Which residue stands out most on this target's surface? A lysine does, because it is the only basic side chain in a patch crowded with aspartate and glutamate. The patch also offers a tyrosine, a phenylalanine and a few smaller nonpolar side chains, so a binder meets mostly negative charge, broken by greasy spots and that single positive one.

What is the target, and what is set against it? The target is a MarR family transcriptional regulator from Halobacteria, and the sequence shown may be only one domain of it. Proteins of this family typically bind DNA and switch genes on or off. The binder is an antibody Fv, made of a heavy and a light variable domain.

Target sequence: MRKSGKWMVLLDERILELFVESDEDYMSVSEIAEHPRIPYSSQYVGQRSRKLANHGLLYAVGNGMYTLTDEGEAYLKGEYNAAENGNAEVSTSEDAGETQDEA

Starting binder, heavy then light chain: VH: EVQLVESGGGLVQPGGSLRLSCAASGFEIFLARIHWVRQAPGKGLEWVASIRAILGSTYYADSVKGRFTISADTSKNTAYLQMNSLRAEDTAVYYCARFLRTGSPLKAYWGQGTLVTVSS VL: DIQMTQSPSSLSASVGDRVTITCRASQSIDNYLAWYQQKPGKAPKLLIYSASSLASGVPSRFSGSRSGTDFTLTISSLQPEDFATYYCQQYSDFSWTFGQGTKVEIK

Predicted starting complex, target first:
Amino acid sequence: MRKSGKWMVLLDERILELFVESDEDYMSVSEIAEHPRIPYSSQYVGQRSRKLANHGLLYAVGNGMYTLTDEGEAYLKGEYNAAENGNAEVSTSEDAGETQDEA
Amino acid sequence: EVQLVESGGGLVQPGGSLRLSCAASGFEIFLARIHWVRQAPGKGLEWVASIRAILGSTYYADSVKGRFTISADTSKNTAYLQMNSLRAEDTAVYYCARFLRTGSPLKAYWGQGTLVTVSS
Amino acid sequence: DIQMTQSPSSLSASVGDRVTITCRASQSIDNYLAWYQQKPGKAPKLLIYSASSLASGVPSRFSGSRSGTDFTLTISSLQPEDFATYYCQQYSDFSWTFGQGTKVEIK
């Protein structure tokens, strides 16, 4: 069960889902916009991809390329609250939390 | 062609240190998640650690936390496992593996493994 | 921490037998489950991903299924090359967990 933020639109969900369903670790805005389930311009897809990256669900690799973050993956699984950034409801793995601090 | 090649295994005394390398070719390690998985002789698989270099995220099994450090050098396209305070129970074949958690498991690749033996 | 309970730990079967191996997850992992085959001295080989999707080059006699948190690997007609150890693995979180393995031996 996903916990979307009020800042999110349906296209954001479709973009994030492409990364989970894709054979690729990263995609360009062009590649996302060409997908049959994305009936929007590359300009609008670019705007939403940037917004997703600003909220930590995507990471901007450069040159219009993006990849899914750990938070983006957790969001799709209902394990991350996009409205409240990292509240206790989402962060249930003690090993993951401790390990990330040691990196 | 995607390949992972482990190296750096060997014989080491308890309390010693060893660094394993996982050299990648056919993909950019910076963009991937790399795992270390070990298998003690005659035993099952045990996950050890993972890194995703682009995000700076690392995860460790409880059995190695505080003793092992996973890292990556993107200029050499290589991941590392620094193993300190080694114990006899760390004796195993160590595999590195690439497996996309969110993408395509069809790109799951394993190295050949490198043997680490911890004994007096 | 997600526990994967795999059974049986070993089994004996004849060529042509139908073999079933199960894993239970301690919590929901959706379809984020893989099955591997491992032969002595070799790295594990991916058989099934996403609970039921067959990996490239894997014979169609292998299949995977899910019912809730219970996952099953089936070999419909065991072949001589299928005598190996099989592992389930969850990848729903960032700390992988393997089942303890099932050794399939010739009867």

How should the residue names be read? Numbers run sequentially along each chain, so they do not follow an antibody numbering scheme. The lone lysine is target Lys77, and its acidic neighbours include Asp23, Asp25, Asp70, Glu73 and Glu79. Every structure and outcome here is computed by a predictive model rather than measured, and real binding may differ. Each candidate carries one change to the incumbent, the best design so far. The starting design is the first incumbent, and the model cannot place it reliably on the target, so its contacts are unknown.

What happens if an arginine in the third heavy-chain loop becomes a tyrosine, heavy p.Arg101Tyr? The old residue's contacts cannot be read from the unreliable starting model. The candidate scores below the incumbent, which stays. The new Tyr101 has no dependable contacts either. A plausible reason is the loss of a positive charge that could suit so acidic a surface.

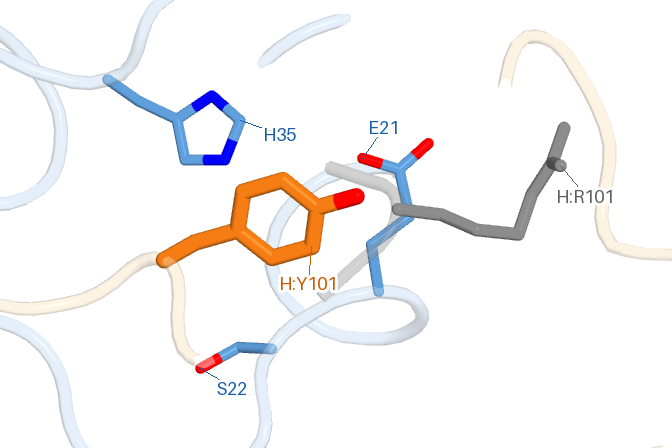
Heavy p.Arg101Tyr in close-up, old side chain gray, new one orange and target residues Glu21, Ser22 and His35 blue. Throughout, dashed lines are the polar contacts of just the one model drawn; the text counts only contacts that most of the models share.

Can the first light-chain loop trade an aromatic ring for an acid, light p.Tyr32Asp? Again, nothing certain is known of what Tyr32 touches. Predicted binding is weaker, and the incumbent is kept. Asp32 has no reliable placement, so any reason is tentative, but the change does remove a large aromatic side chain that could cover target surface.

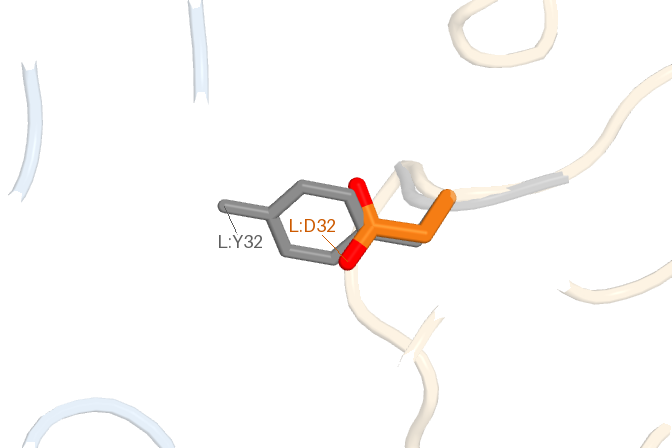
Light p.Tyr32Asp in close-up, with no target residue near enough to be drawn.

And what of the arginine in the second heavy-chain loop, changed by heavy p.Arg52Tyr? Its contacts in the incumbent are also unknown. This candidate scores below the incumbent and is set aside. The model gives no trustworthy contacts for Tyr52. As at heavy position 101, the swap gives up a positive charge, which may matter beside so many acids.

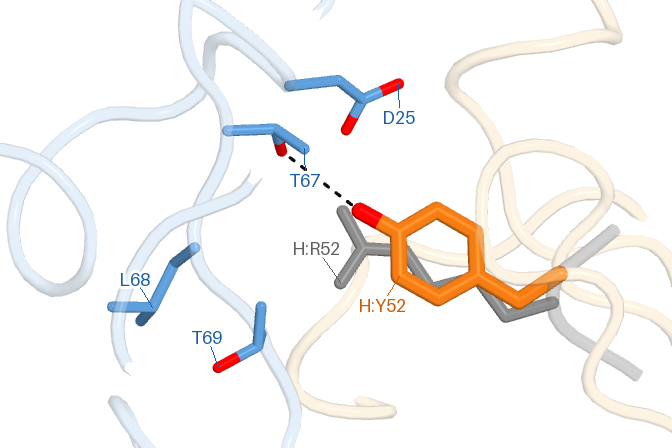
Heavy p.Arg52Tyr in close-up, with target residues Asp25, Thr67, Leu68 and Thr69.

Does the third light-chain loop need its tyrosine, or will a small residue do, as in light p.Tyr91Ala? The incumbent's model cannot say what Tyr91 touches. With alanine there, predicted binding is weaker, so the design does not move. The new contacts are equally uncertain. Alanine is far smaller and has no ring, so lost bulk is a reasonable guess.

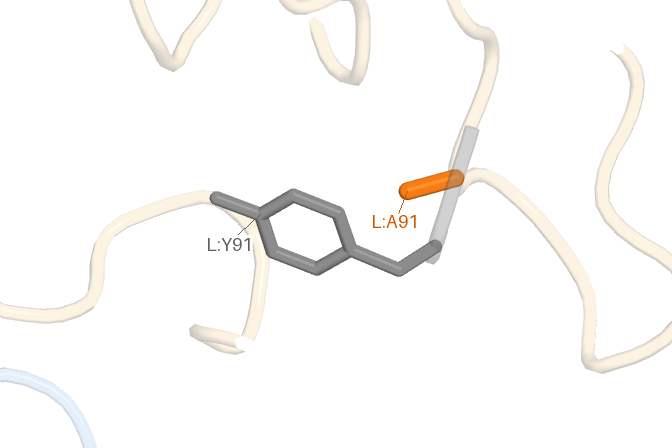
Light p.Tyr91Ala in close-up, with no target residue near enough to be drawn.

What does a single extra methyl group do in the third heavy-chain loop, through heavy p.Ser104Thr? Ser104 has no known contacts to lose. The candidate scores above the incumbent and replaces it, so Thr104 is carried forward. The new side chain only grazes target Val20. Its added methyl may suit that nonpolar neighbour, though so slight a contact explains little by itself.

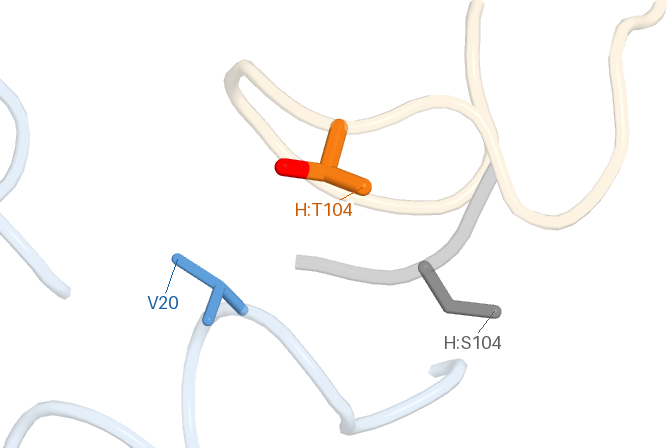
Heavy p.Ser104Thr in close-up, with target residue Val20.

With Thr104 in place, could a large aromatic ring serve in the third light-chain loop, as light p.Ser92Phe? In the incumbent, Ser92 lightly meets target Lys77 and Glu79. Predicted binding is weaker with phenylalanine, and the incumbent holds its place. Phe92 shows no dependable contacts. Both neighbours are charged, so a bulky nonpolar side chain is probably a poor match for them.

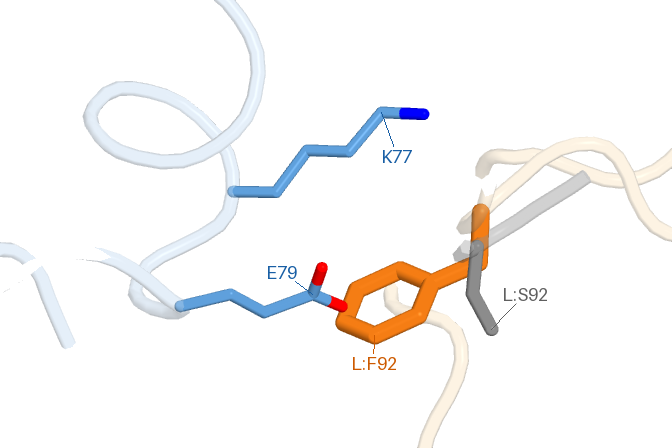
Light p.Ser92Phe in close-up, with target residues Lys77 and Glu79.

Would a long, positively charged side chain do differently at that same spot, light p.Ser92Arg? The starting point is the same slight touch on Lys77 and Glu79. Here the candidate scores level with the incumbent, near enough that nothing is carried forward. Yet the modelled contacts are much richer: Arg92 forms a salt bridge with Glu79, lies against Lys77, and hydrogen-bonds to that lysine's backbone with its side chain and to Lys77 with its own backbone. Light Asp93 also comes close to Glu79, and this meeting of like charges may offset some of the gain.

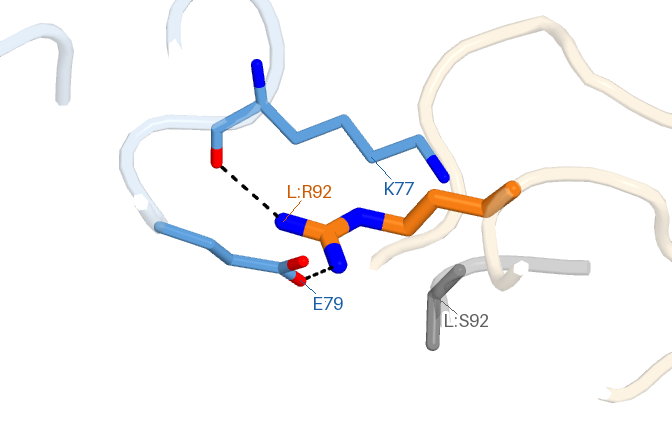
Light p.Ser92Arg in close-up, with target residues Lys77 and Glu79.

Can the second heavy-chain loop take a bigger hydrophobic residue, heavy p.Leu55Phe? Leu55 nestles against target Tyr59 and Thr69. Predicted binding is far weaker, and leucine stays. The model no longer places the binder with confidence, so no new contacts can be trusted. Phenylalanine is also nonpolar, which points to its larger size as the likelier problem.

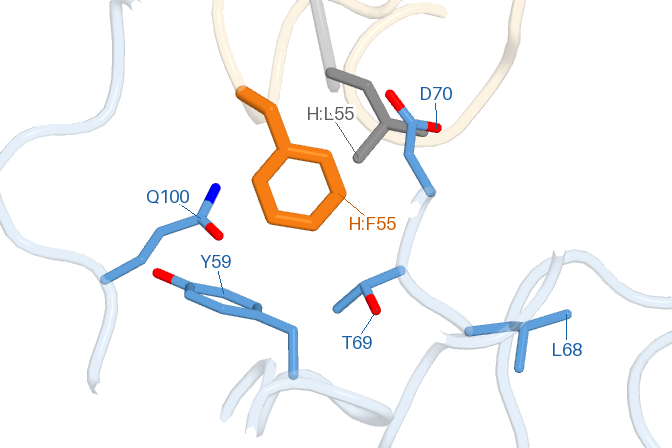
Heavy p.Leu55Phe in close-up, with target residues Tyr59, Leu68, Thr69, Asp70 and Gln100.

Is greasiness enough at the light-chain position where aspartate was tried, now with light p.Tyr32Leu? In the incumbent, Tyr32 lies against target Lys77. This candidate scores below the incumbent, so the tyrosine remains. Leu32 has no reliable contacts. Aspartate and leucine differ greatly, but both lack the aromatic ring, and its loss is a reason that fits both results.

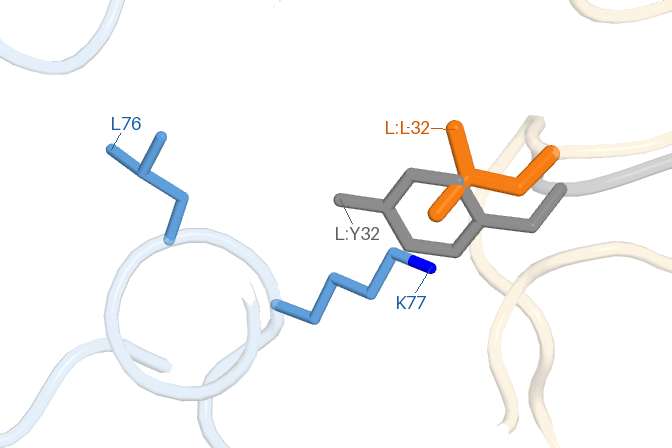
Light p.Tyr32Leu in close-up, with target residues Leu76 and Lys77.

What if a leucine in the first heavy-chain loop becomes aromatic, heavy p.Leu31Phe? Leu31 already rests against target Asp25, Tyr26 and Val61. The candidate scores above the incumbent and takes over, so the design now carries Phe31 and Thr104. Phe31 covers the same residues, while light Ser92 gains a hydrogen bond to Glu79. The broader aromatic side chain may simply suit Tyr26 and Val61 better.

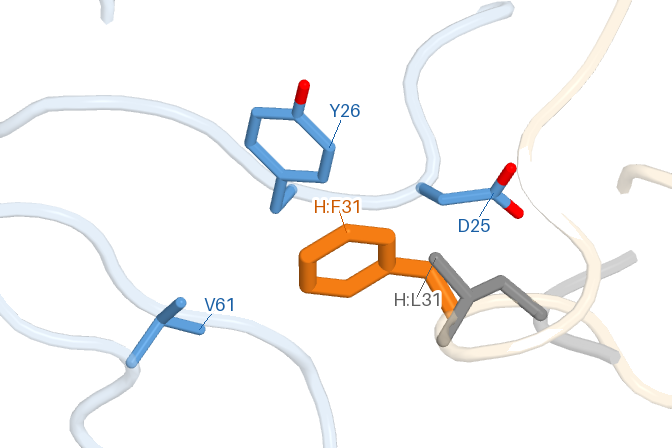
Heavy p.Leu31Phe in close-up, with target residues Asp25, Tyr26 and Val61.

Could a positive charge in the third heavy-chain loop reach the acids nearby, by way of heavy p.Pro105Arg? Pro105 has no lasting contact with the target. Predicted binding is far weaker, and the incumbent stands. Arg105 cannot be placed reliably. Arginine ought to be welcome near acids, so the contacts leave this result unexplained.

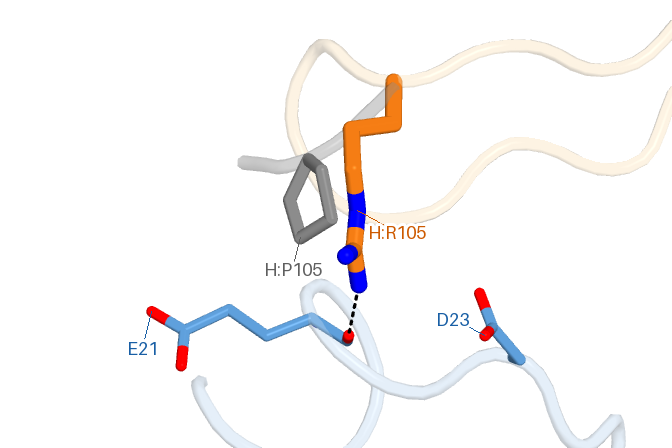
Heavy p.Pro105Arg in close-up, with target residues Glu21 and Asp23.

A few residues earlier in that loop, does lysine suit the acids better than leucine, in heavy p.Leu100Lys? Leu100 makes only slight contact with target Asp23 and Asp25. The candidate scores far below the incumbent, so leucine is retained. No trustworthy contacts appear for Lys100. Simple charge matching would have favored it, and the contacts do not show why it falls short.

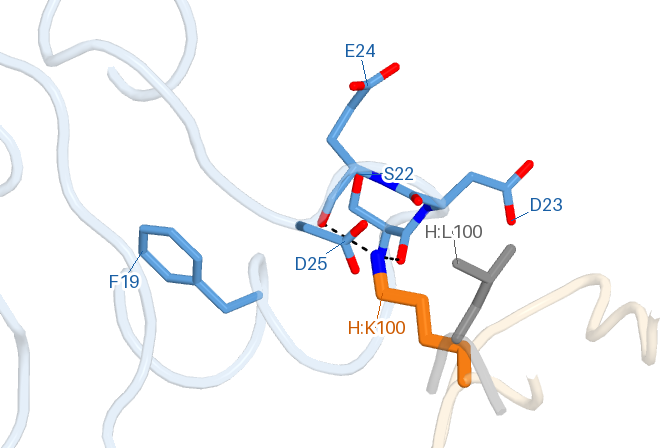
Heavy p.Leu100Lys in close-up, with target residues including Phe19, Asp23, Glu24 and Asp25.

How much can one methyl group matter when it is taken away, as in heavy p.Thr102Ser? Thr102 lightly touches target Val20 and Glu73. Predicted binding is far weaker with serine, and threonine keeps its place. The model finds no dependable arrangement for Ser102. Serine retains the hydroxyl, so the missing methyl is the obvious suspect, though such thin contacts hardly account for so large a drop.

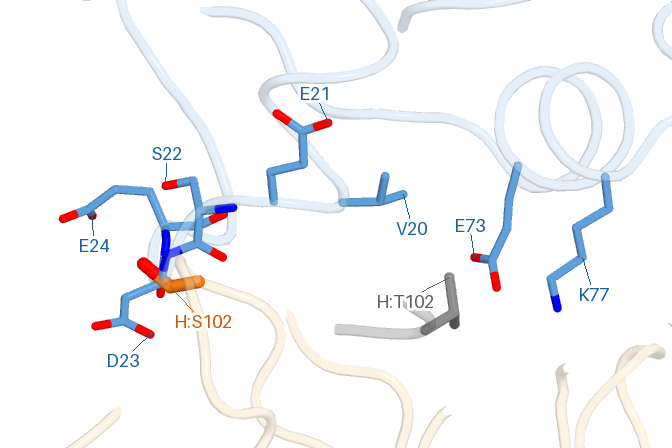
Heavy p.Thr102Ser in close-up, with target residues including Val20, Glu73 and Lys77.

What does an acid do at the light-chain position that has already seen phenylalanine and arginine, light p.Ser92Asp? In the present incumbent, the backbone of Ser92 hydrogen-bonds to target Lys77, and the residue also hydrogen-bonds to Glu79. The candidate scores far below the incumbent, and serine remains. Asp92 has no reliable contacts. Aspartate could attract Lys77, but it would also bring a negative charge near Glu79, and that repulsion may dominate.

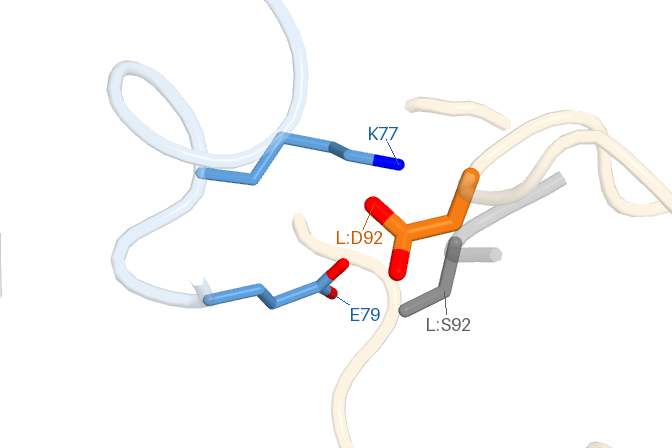
Light p.Ser92Asp in close-up, with target residues Lys77 and Glu79.

Can a plain hydrophobic residue stand in for the tyrosine of the second heavy-chain loop, heavy p.Tyr59Leu? Heavy Tyr59 lies against target Asp70 and hydrogen-bonds to it. Predicted binding is far weaker, so the change is dropped. The new side chain has no contacts the model can vouch for. Leucine cannot make the side-chain hydrogen bond that tyrosine can, which probably hurts beside an acid.

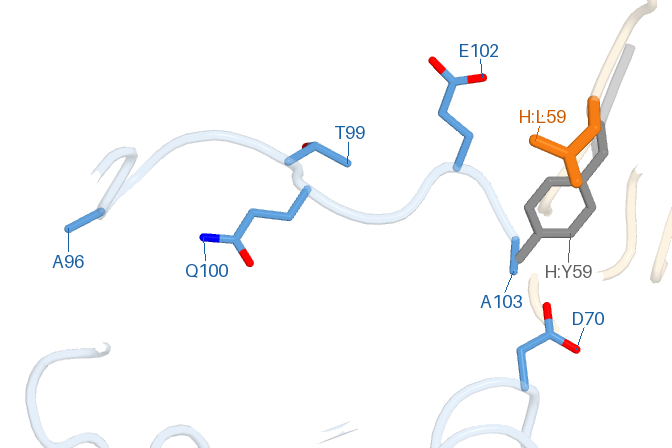
Heavy p.Tyr59Leu in close-up, with target residues including Asp70, Thr99 and Gln100.

Then would a hydroxyl without the ring be enough at the same position, heavy p.Tyr59Thr? The contacts at stake are the same ones with Asp70. Once more the candidate scores far below the incumbent, which is unchanged. Thr59 has no dependable placement. Threonine has a hydroxyl but little bulk, whereas leucine has more bulk but no hydroxyl, so the position may need both the polar group and the size of tyrosine.

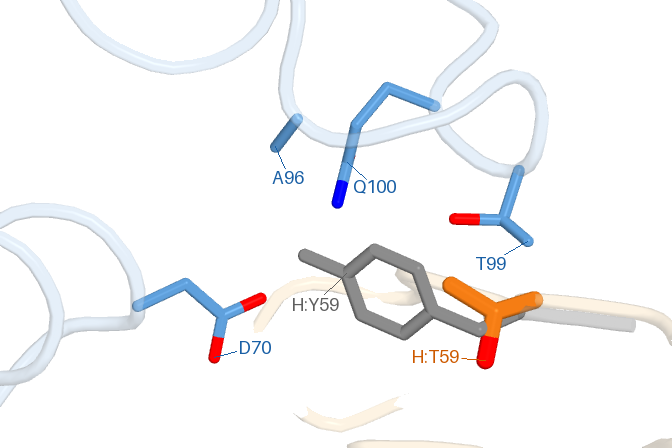
Heavy p.Tyr59Thr in close-up, with target residues Asp70, Ala96, Thr99 and Gln100.

What if the glycine in the third heavy-chain loop gains a large aromatic side chain, heavy p.Gly103Phe? Gly103 has no lasting contact with the target. Predicted binding is far stronger, and the candidate becomes the incumbent, with Phe103 joining Phe31 and Thr104. The new ring lies against target Glu73 and Lys77, and the whole binder shifts its pose. Heavy Leu100 now rests against Asp25, while heavy Arg101 covers Glu73 and its side chain hydrogen-bonds to the backbone of Phe19. In exchange, the light chain loses a backbone hydrogen bond from Tyr91 to Lys77, one from Ser92 to Glu79, and the contact of Phe94 with Glu73. Phenylalanine probably helps by supplying surface where glycine has none, but the shift makes its own share hard to separate.

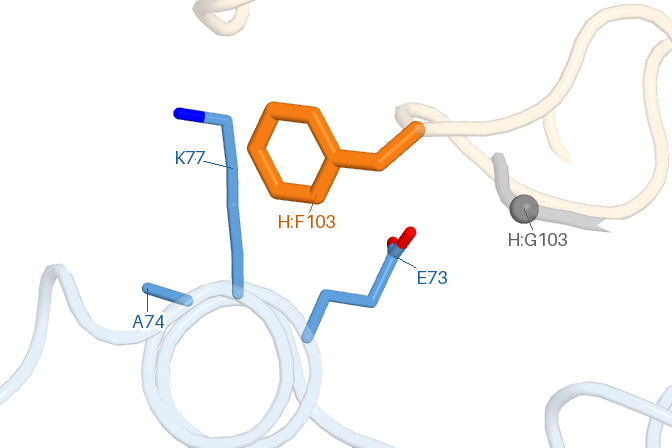
Heavy p.Gly103Phe in close-up, with target residues Glu73, Ala74 and Lys77.

Which design comes out best overall? It is this last incumbent, the starting antibody with heavy Phe31, Phe103 and Thr104. It scores far above the start, and the model is moderately confident of its interface.

Final binder, heavy then light chain: VH: EVQLVESGGGLVQPGGSLRLSCAASGFEIFFARIHWVRQAPGKGLEWVASIRAILGSTYYADSVKGRFTISADTSKNTAYLQMNSLRAEDTAVYYCARFLRTFTPLKAYWGQGTLVTVSS VL: DIQMTQSPSSLSASVGDRVTITCRASQSIDNYLAWYQQKPGKAPKLLIYSASSLASGVPSRFSGSRSGTDFTLTISSLQPEDFATYYCQQYSDFSWTFGQGTKVEIK

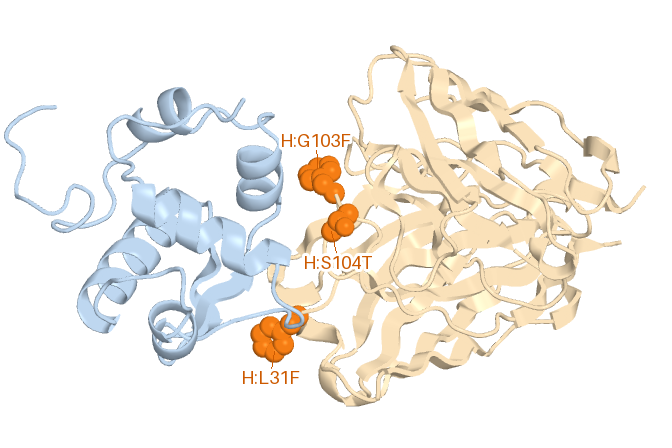
The whole final complex, target pale blue and binder pale orange, with the side chains that differ from the start as orange spheres.

So what does this target want from a binder? Above all, the predictions favor a heavy chain that answers its acids. In the final model, heavy Arg33 forms salt bridges with target Asp70 and Glu73, heavy Arg98 with Asp25, and heavy Lys107 with Asp23. Those positions are never varied, so their importance is inferred from contacts alone. Heavy Arg52 and Arg101 are better supported: tyrosine scores lower at each, and in the final model both arginines hydrogen-bond to the target, Arg52 to Thr67 and the backbone of Leu68, Arg101 to the backbone of Phe19.

Does that mean more positive charge is always better? No. Lysine at heavy position 100 and arginine at 105 both score far lower, so the predictions favor keeping leucine and proline there, for reasons the contacts do not reveal.

Where do nonpolar and aromatic side chains belong? Phenylalanine is favored at heavy position 31, against Asp25, Tyr26 and Val61, and at 103, against Glu73 and Lys77. Heavy position 55 prefers leucine to phenylalanine beside Tyr59 and Thr69, so bigger is not always better. Heavy Tyr59 is best left alone, since neither leucine nor threonine replaces it next to Asp70.

Which small details deserve care? Threonine is favored over serine at heavy positions 102 and 104, although Thr104 has no notable contact in the final model. On the light chain, Tyr32 outscores aspartate and leucine, and Tyr91 outscores alanine. At light position 92, serine is a sound choice near Lys77: arginine merely equals it, phenylalanine scores lower, and aspartate, which adds another negative charge to an acidic neighbourhood, scores far lower.